Engineer: A cysteine on a strand, with helices close by, marks this site on a YciI family protein from Weeksellaceae. The binder is a nanobody, numbered sequentially.

Target: MKYFIVNYTHPDEEGWKKFLQPHIDFLVDCVSKGYIYSSGPIMDSNVRSAMIIFSVESKAEAERLISEDPYTIHGQVGSCTIFEWTPLFGIMSNGTNEIPQELIS

Starting nanobody: QVQLVESGGGLVQAGDSLRLSCAASGRTFNFDFMGWFRQAPGKERERVASILKSDGHIDYADSVKGRFTISRDNAKRTLYLQMNTLKPEDTAVYYCAAMNFNSLMYWGQGTQVTVSS

Predicted structure:
């Protein structure tokens, strides 16, 4: 199981609003299937933005989910970043609260 | 600094075929996501077909499955959409789109496809 942090931007505010409910329905479906670790809006950005942390087995699976998002389907994604992430510390994390030696070498 | 230019649109009759081309300018054609979108008058823009670089996964809108084929030619820096058995409902402006992850989505200016009955 791997984690992927995805950030979207939505420069078209009207398009963002129009497809918000279909996007929410997509997220709820992903949650029900165990594909989302956490998701929410980015509140202090100059452009409408959101973060989704996918919990899937590969980057290709995360990219597939991005391609299925109604925002992608309807051309409402201005940019999309994706990074593999390992939760180690935090109150929402299932991590060990330790740094594995291989990350230090 | 990436420009996408569509070509191949036009006026055709129902049942005809067209092939759309999307040429990319700039330093690279190695996009993580490429696709064709369309927008008919009074309707929302929708994805017609897309390719993911990572595993070659192709998506089609249900309305075009079995009739349209997306492909890419990296040597020519061109994305294609082969449209067979065209219907009046396929009438729209067709846009090419491409993105590398960690970058912007780029859009072409669009090419008109009109299918008369």
């Amino acid at each position: 199981m791997k984690y992927f942090i995805v950030n979207y931007t939505h420069p078209d505010e009207e398009g963002w609003k129009k497809f918000l409910q279909p996007h929410i329905d997509f997220l709820v479906d992903c949650v029900s299937k165990g594909y989302i670790y956490s998701s929410g809006p980015i509140m202090d950005s100059n452009v409408r933005s959101a973060m989704i942390i996918f919990s899937v087995e590969s980057k290709a699976e995360a990219e597939r989910l991005i391609s299925e998002d109604p925002y992608t389907i309807h051309g409402q994604v201005g940019s999309c970043t994706i990074f593999e992430w390992t939760p180690l510390f935090g109150i929402m994390s299932n991590g060990t609260n330790e740094i594995p030696q291989e990350l230090i070498s | 600094q990436v420009q996408l230019v569509e070509s191949g649109g036009g006026l055709v009759q129902a049942g005809d075929s067209l092939r759309l081309s999307c040429a990319a300018s700039g330093r690279t054609f190695n996009f993580d996501f490429m696709g064709w979108f369309r927008q008919a008058p009074g309707k929302e823009r929708e994805r017609v077909a897309s390719i993911l670089k990572s595993d070659g996964h192709i998506d089609y809108a249900d309305s075009v499955k079995g009739r349209f084929t997306i492909s890419r030619d990296n040597a020519k820096r061109t994305l294609y959409l082969q449209m067979n058995t065209l219907k009046p409902e396929d009438t729209a402006v067709y846009y090419c789109a491409a993105m590398n992850f960690n970058s912007l989505m780029y859009w072409g200016q669009g090419t008109q496809v009109t299918v008369s009955s």

Analyst: That is the target's Cys80, which the nanobody's CDR3 lies against, while CDR2 meets the helix carrying Glu63, Arg64 and Ser67. Every structure and binding change here is computed, with none confirmed by measurement.

Engineer: Taking the starting nanobody as the reference, what is your verdict on His57Tyr/Ser103Gly: help, hindrance or neither?

Analyst: A predicted hindrance. In CDR2, Tyr57 rests against the target's Arg64, as histidine does. In CDR3, Ser103 only grazes the strand, whereas Gly103 forms a backbone hydrogen bond with Cys80. However, the binder's Asp59 loses its hydrogen bond to Ser67, which may offset that gain.

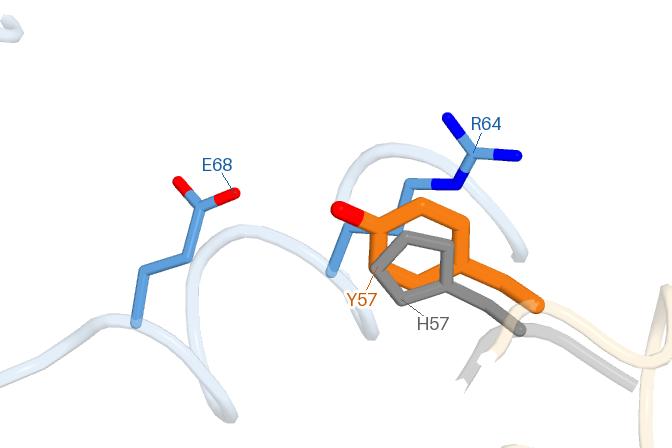
His57Tyr near the target's Arg64 and Glu68, with the old side chain gray, the new one orange and target residues blue. Dashes in these pictures mark polar contacts in a single prediction; a bond that most other predictions lack is treated as absent in the text.

Engineer: What is the expected binding outcome of Ser103Arg/Leu104His?

Analyst: Probably much diminished binding. Both original residues merely brush the target's Gly78 to Cys80 stretch, and the variant has no reliable pose. A bulky arginine may crowd the strand, but either mutation could be responsible.

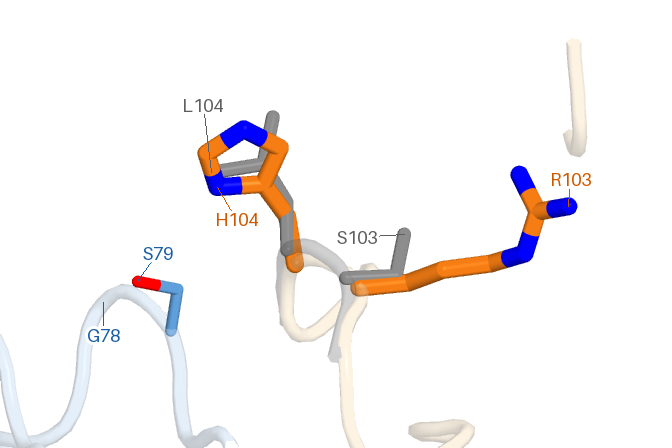
Ser103Arg/Leu104His beside the target's Gly78 and Ser79.

Engineer: Does Phe33Met/Asp59His weaken binding?

Analyst: Yes, it is predicted to. In CDR1, Phe33 leans on the target's Thr72, while Met33 touches Ser67 instead. His59 gives up aspartate's bond to Ser67 and finds no lasting partner. The binder's Leu52 and Met99 also slip off Glu63 and Cys80, respectively.

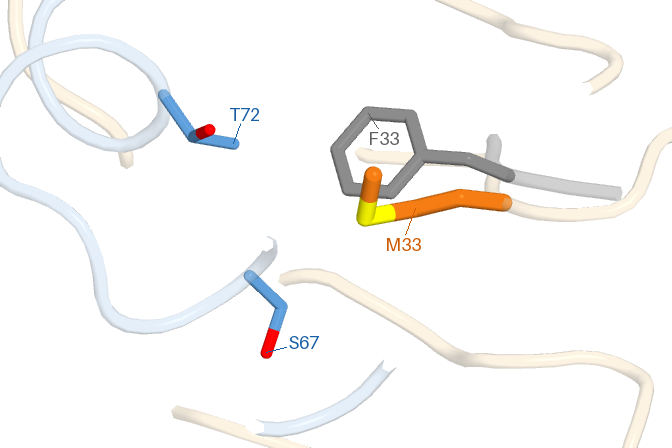
Phe33Met with the target's Ser67 and Thr72.

Engineer: Your verdict on His57Glu/Phe101Met?

Analyst: A large hindrance, by prediction. His57 lies against the target's Arg64, and Phe101 in CDR3 nestles among Glu63, Ile66, Cys80 and Ile82. The variant cannot be placed with confidence. Flexible methionine may fill that space poorly, though the glutamate's effect is not separated.

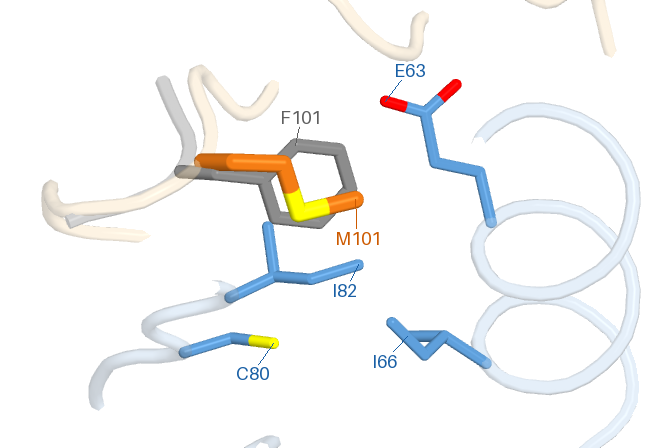
Phe101Met among the target's Glu63, Ile66, Cys80 and Ile82.

Engineer: What should we expect from Leu52Ile/Phe101Tyr?

Analyst: Probably far weaker binding, with no dependable pose. Leu52 in CDR2 covers the target's Glu63, Arg64 and Ser67. Isoleucine branches nearer the backbone, and tyrosine brings a hydroxyl to Phe101's largely nonpolar niche. Either might spoil the fit.

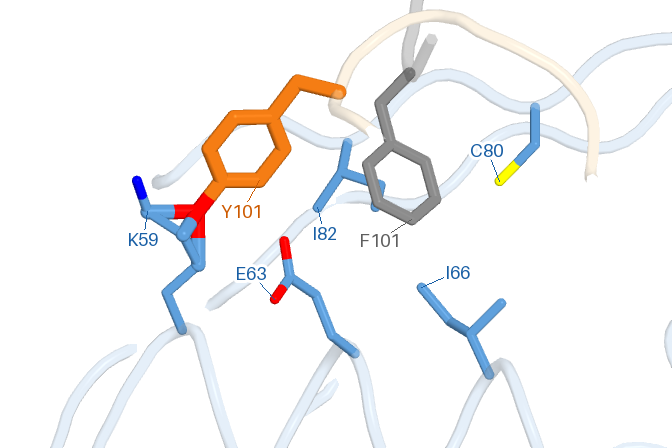
Phe101Tyr with the target's Lys59, Glu63, Ile66, Cys80 and Ile82.

Engineer: Does Asn102Glu make a weaker binder?

Analyst: Yes, weaker in the prediction. Asn102 in CDR3 touches the target's Thr81 and hydrogen-bonds to the backbones of Cys80 and Ile82. Glutamate, whose charged side chain cannot donate a hydrogen bond, keeps only the Cys80 link. Its neighbours gain backbone bonds to the strand, but Phe101 leaves Ile66, and the binder's Asp32 sits near the like-charged Glu63.

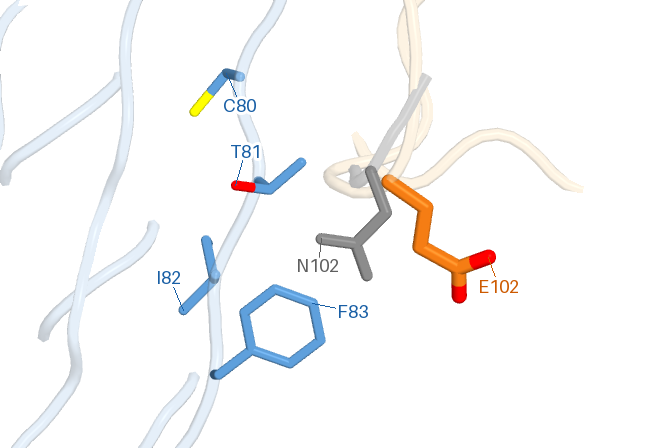
Asn102Glu along the target's Cys80, Thr81, Ile82 and Phe83.

Engineer: Is Leu52Ser/His57Arg a help, a hindrance or neither?

Analyst: A modelled hindrance. Little Ser52 hardly reaches the helix that leucine covers. Arg57 still lies against the target's Arg64, but the binder's Asp55 loses its salt bridge there, perhaps disturbed by the added positive charge. Phe33 leaves Thr72 and Phe101 leaves Ile66, although the framework's Arg45 gains a bond to Gly75's backbone.

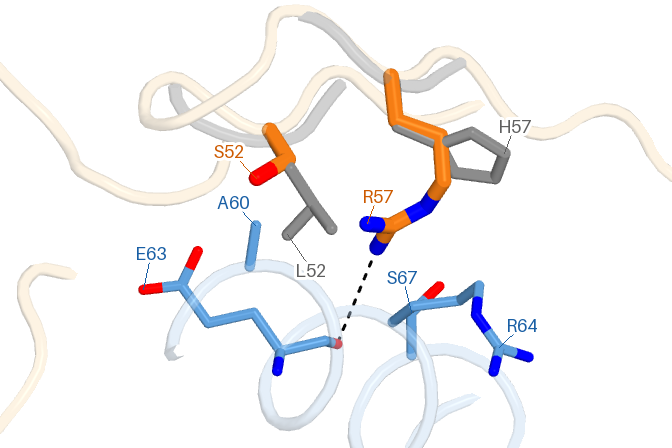
Leu52Ser/His57Arg facing the target's Ala60, Glu63, Arg64 and Ser67.

Engineer: What is the expected outcome of Asp32Asn?

Analyst: Probably greatly diminished binding. Neither residue holds a consistent target contact from this CDR1 position. The binder's Asp59 loses its bond to Ser67, but the contacts do not explain so large a drop.

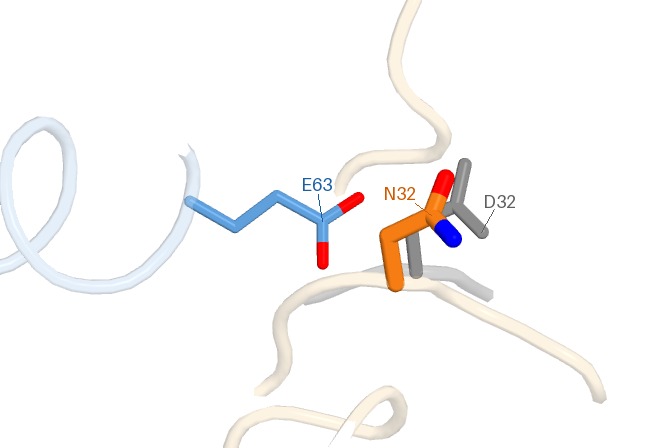
Asp32Asn and the target's Glu63.

Engineer: Does Phe33Tyr/Asp59Gly weaken binding?

Analyst: No, it is predicted to strengthen it, and this variant becomes the reference. Tyr33 keeps the target's Thr72 and also reaches Ser67. Gly59 and the framework's Arg47 lose their bonds to Ser67, but Arg47 gains a salt bridge with Glu68, His57 hydrogen-bonds to Glu68, and Phe37 meets Ile73. Removing aspartate plausibly makes the acidic Glu68 easier to engage, though tyrosine may contribute too.

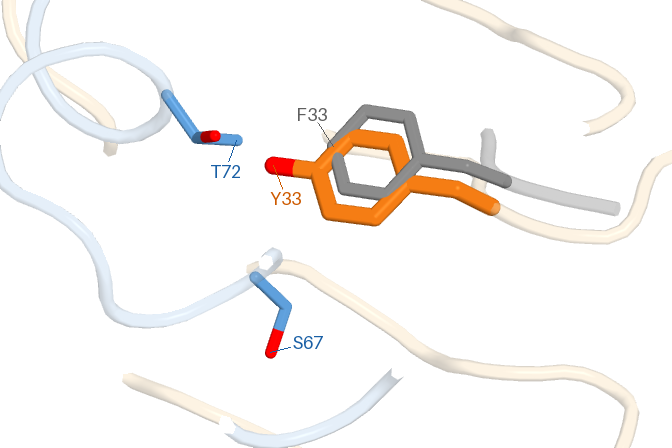
Phe33Tyr against the target's Ser67 and Thr72.

Engineer: And your verdict on His57Tyr/Gly59Asp?

Analyst: A major predicted hindrance. Tyr57 preserves histidine's contacts with the target's Arg64 and Glu68. Asp59 puts a negative charge beside Glu68, Arg47's salt bridge disappears, and Leu52 comes off Ser67. Repulsion is the likely cause.

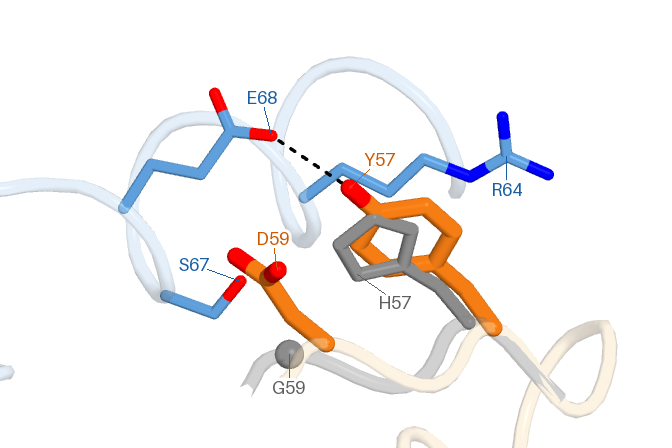
His57Tyr/Gly59Asp near the target's Arg64, Ser67 and Glu68.

Engineer: What binding do you expect with Phe101Val?

Analyst: Probably much weaker, and no trustworthy pose emerges. This mutation stands alone, so it implicates position 101 directly. Valine is hydrophobic but presumably too short to span the target's Glu63, Ile66, Cys80 and Ile82 as the ring does.

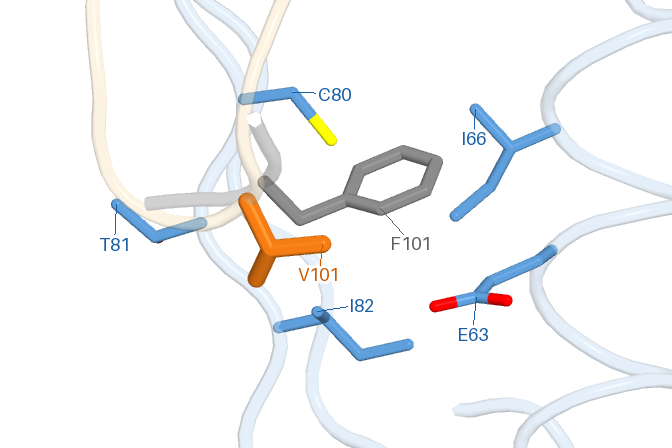
Phe101Val amid the target's Glu63, Ile66, Cys80, Thr81 and Ile82.

Engineer: On the current reference, does His57Tyr/Ser103Gly make a weaker binder?

Analyst: No, a stronger one by prediction, and it becomes the reference. Tyr57 retains histidine's contacts and also lays its ring against the target's Glu68. Gly103 and Phe101 gain backbone bonds to Cys80 and Ile82, respectively, while Leu52 leaves Ser67 and Asn102 leaves Thr81. This same pair fares worse on the starting sequence, so context matters. Perhaps Tyr57 can exploit Glu68 only once Asp59 is gone.

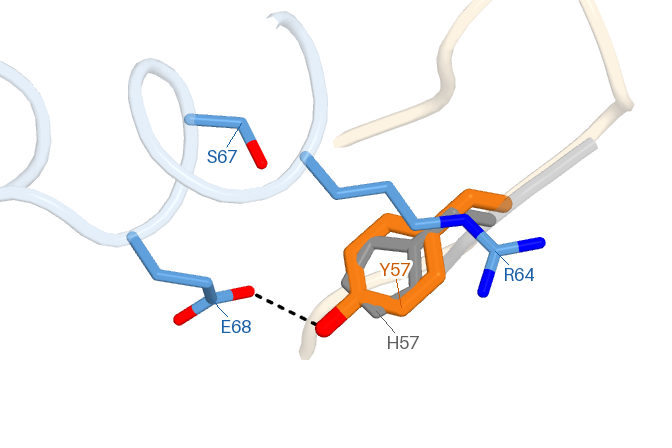
His57Tyr with the target's Arg64, Ser67 and Glu68.

Engineer: Help, hindrance or neither for Gly59Ser/Phe101Leu?

Analyst: A severe hindrance is predicted, with the pose uncertain. Gly59 only skims the target's Glu68, whereas Phe101 both packs between helix and strand and bonds to Ile82's backbone. Losing the flat ring is the likelier cause, given the valine result, but serine is not cleared.

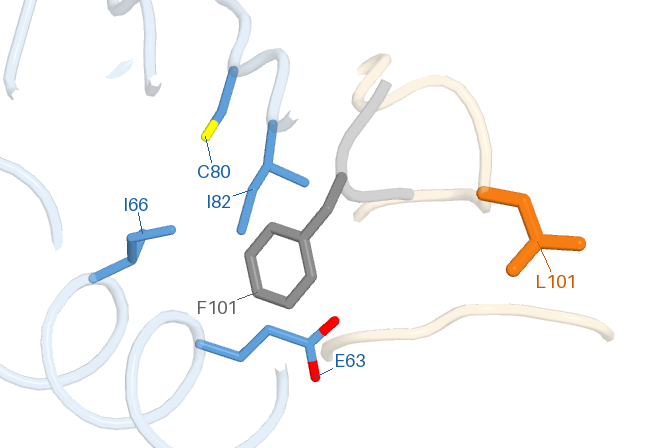
Phe101Leu, laid onto the earlier design's pose, with the target's Glu63, Ile66, Cys80 and Ile82.

Engineer: What is the expected outcome of Asp55Thr?

Analyst: Probably sharply diminished binding, without a credible pose. Asp55 in CDR2 forms a salt bridge with the target's Arg64. Neutral threonine cannot, which suggests that this charge pair helps anchor the loop.

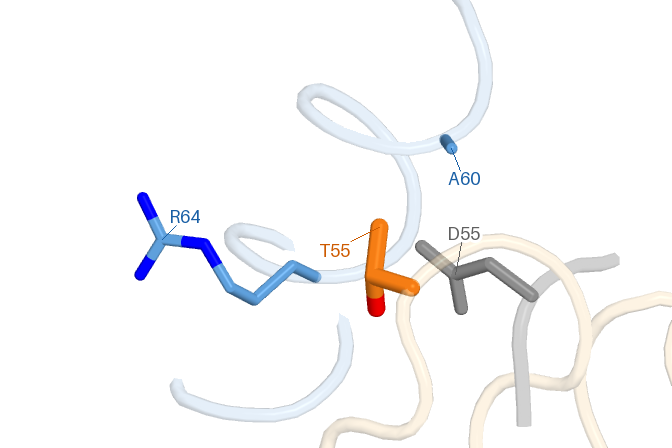
Asp55Thr near the target's Ala60 and Arg64.

Engineer: Does Leu104Pro weaken binding?

Analyst: No, binding is predicted to improve, making this the reference. Proline, like leucine, only brushes the target's Gly78 and Ser79, so the contacts offer no explanation. It may stiffen CDR3 in a shape suited to the strand.

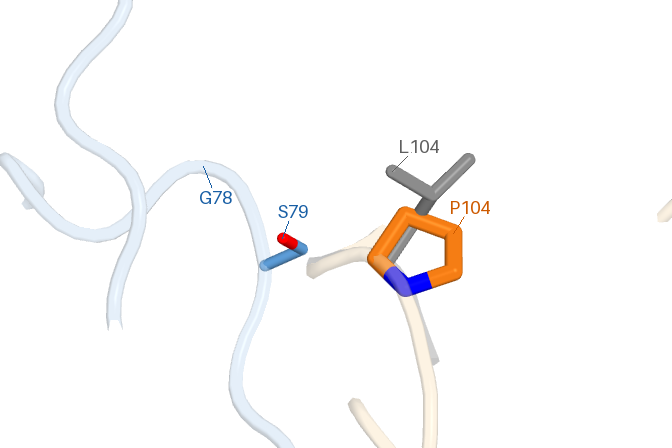
Leu104Pro beside the target's Gly78 and Ser79.

Engineer: What is your verdict on Tyr33Lys/Ser54Arg?

Analyst: A large predicted hindrance. Lys33 scarcely meets the target's Ser67 and Thr72, where tyrosine packs. In CDR2, Arg54 trades serine's hydrogen bond to Glu63 for a salt bridge and touches Ala60, but presses against the target's positive Lys59. Asn102 gains strand contacts and Asp32 moves away from Glu63, yet Phe37 loses Ile73 and Met99 loses Cys80. Lost packing and repulsion may both contribute.

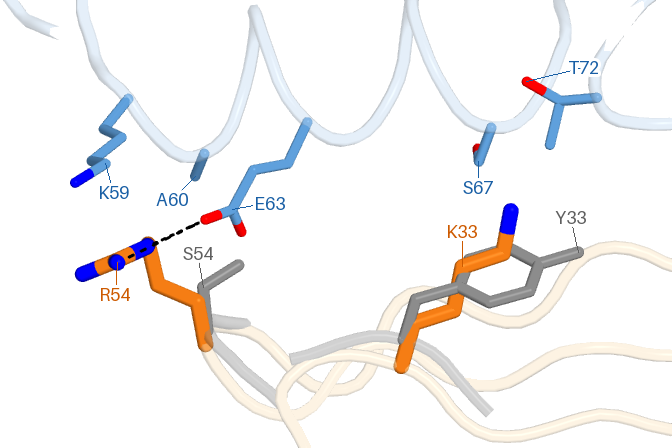
Tyr33Lys/Ser54Arg with the target's Lys59, Ala60, Glu63, Ser67 and Thr72.

Engineer: Which design is best overall?

Analyst: The one carrying Phe33Tyr/His57Tyr/Asp59Gly/Ser103Gly/Leu104Pro. It has a confidently modelled interface and far better predicted binding than the start.

Final nanobody: QVQLVESGGGLVQAGDSLRLSCAASGRTFNFDYMGWFRQAPGKERERVASILKSDGYIGYADSVKGRFTISRDNAKRTLYLQMNTLKPEDTAVYYCAAMNFNGPMYWGQGTQVTVSS

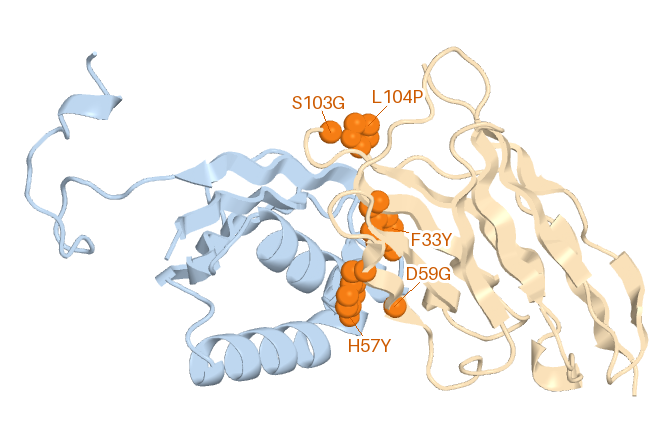
The final complex, with the target pale blue, the binder pale orange and side chains that differ from the start as orange spheres.

Engineer: So what does this target want from a binder?

Analyst: The predictions favor Phe101 between the target's helix and strand, with CDR3 bonded along the backbone of Gly78, Cys80 and Ile82, using Asn102, Gly103 and Met105, and proline at 104. On the helix, they favor acidic Asp55 opposite Arg64, Leu52 for packing, small polar Ser54 at Glu63, and Tyr33 over Ser67 and Thr72. The target's Glu68 suits the binder's Arg47 and Tyr57, with glycine at 59. The framework keeps Glu44 paired with Lys18 and Phe37 against Ile73.

They argue against an acid at binder position 59 beside Glu68, replacing Phe101 or Asp55, glutamate at 102 and, less certainly, a long positive side chain near the target's Lys59. They also favor keeping Asp32, for reasons the contacts leave unexplained.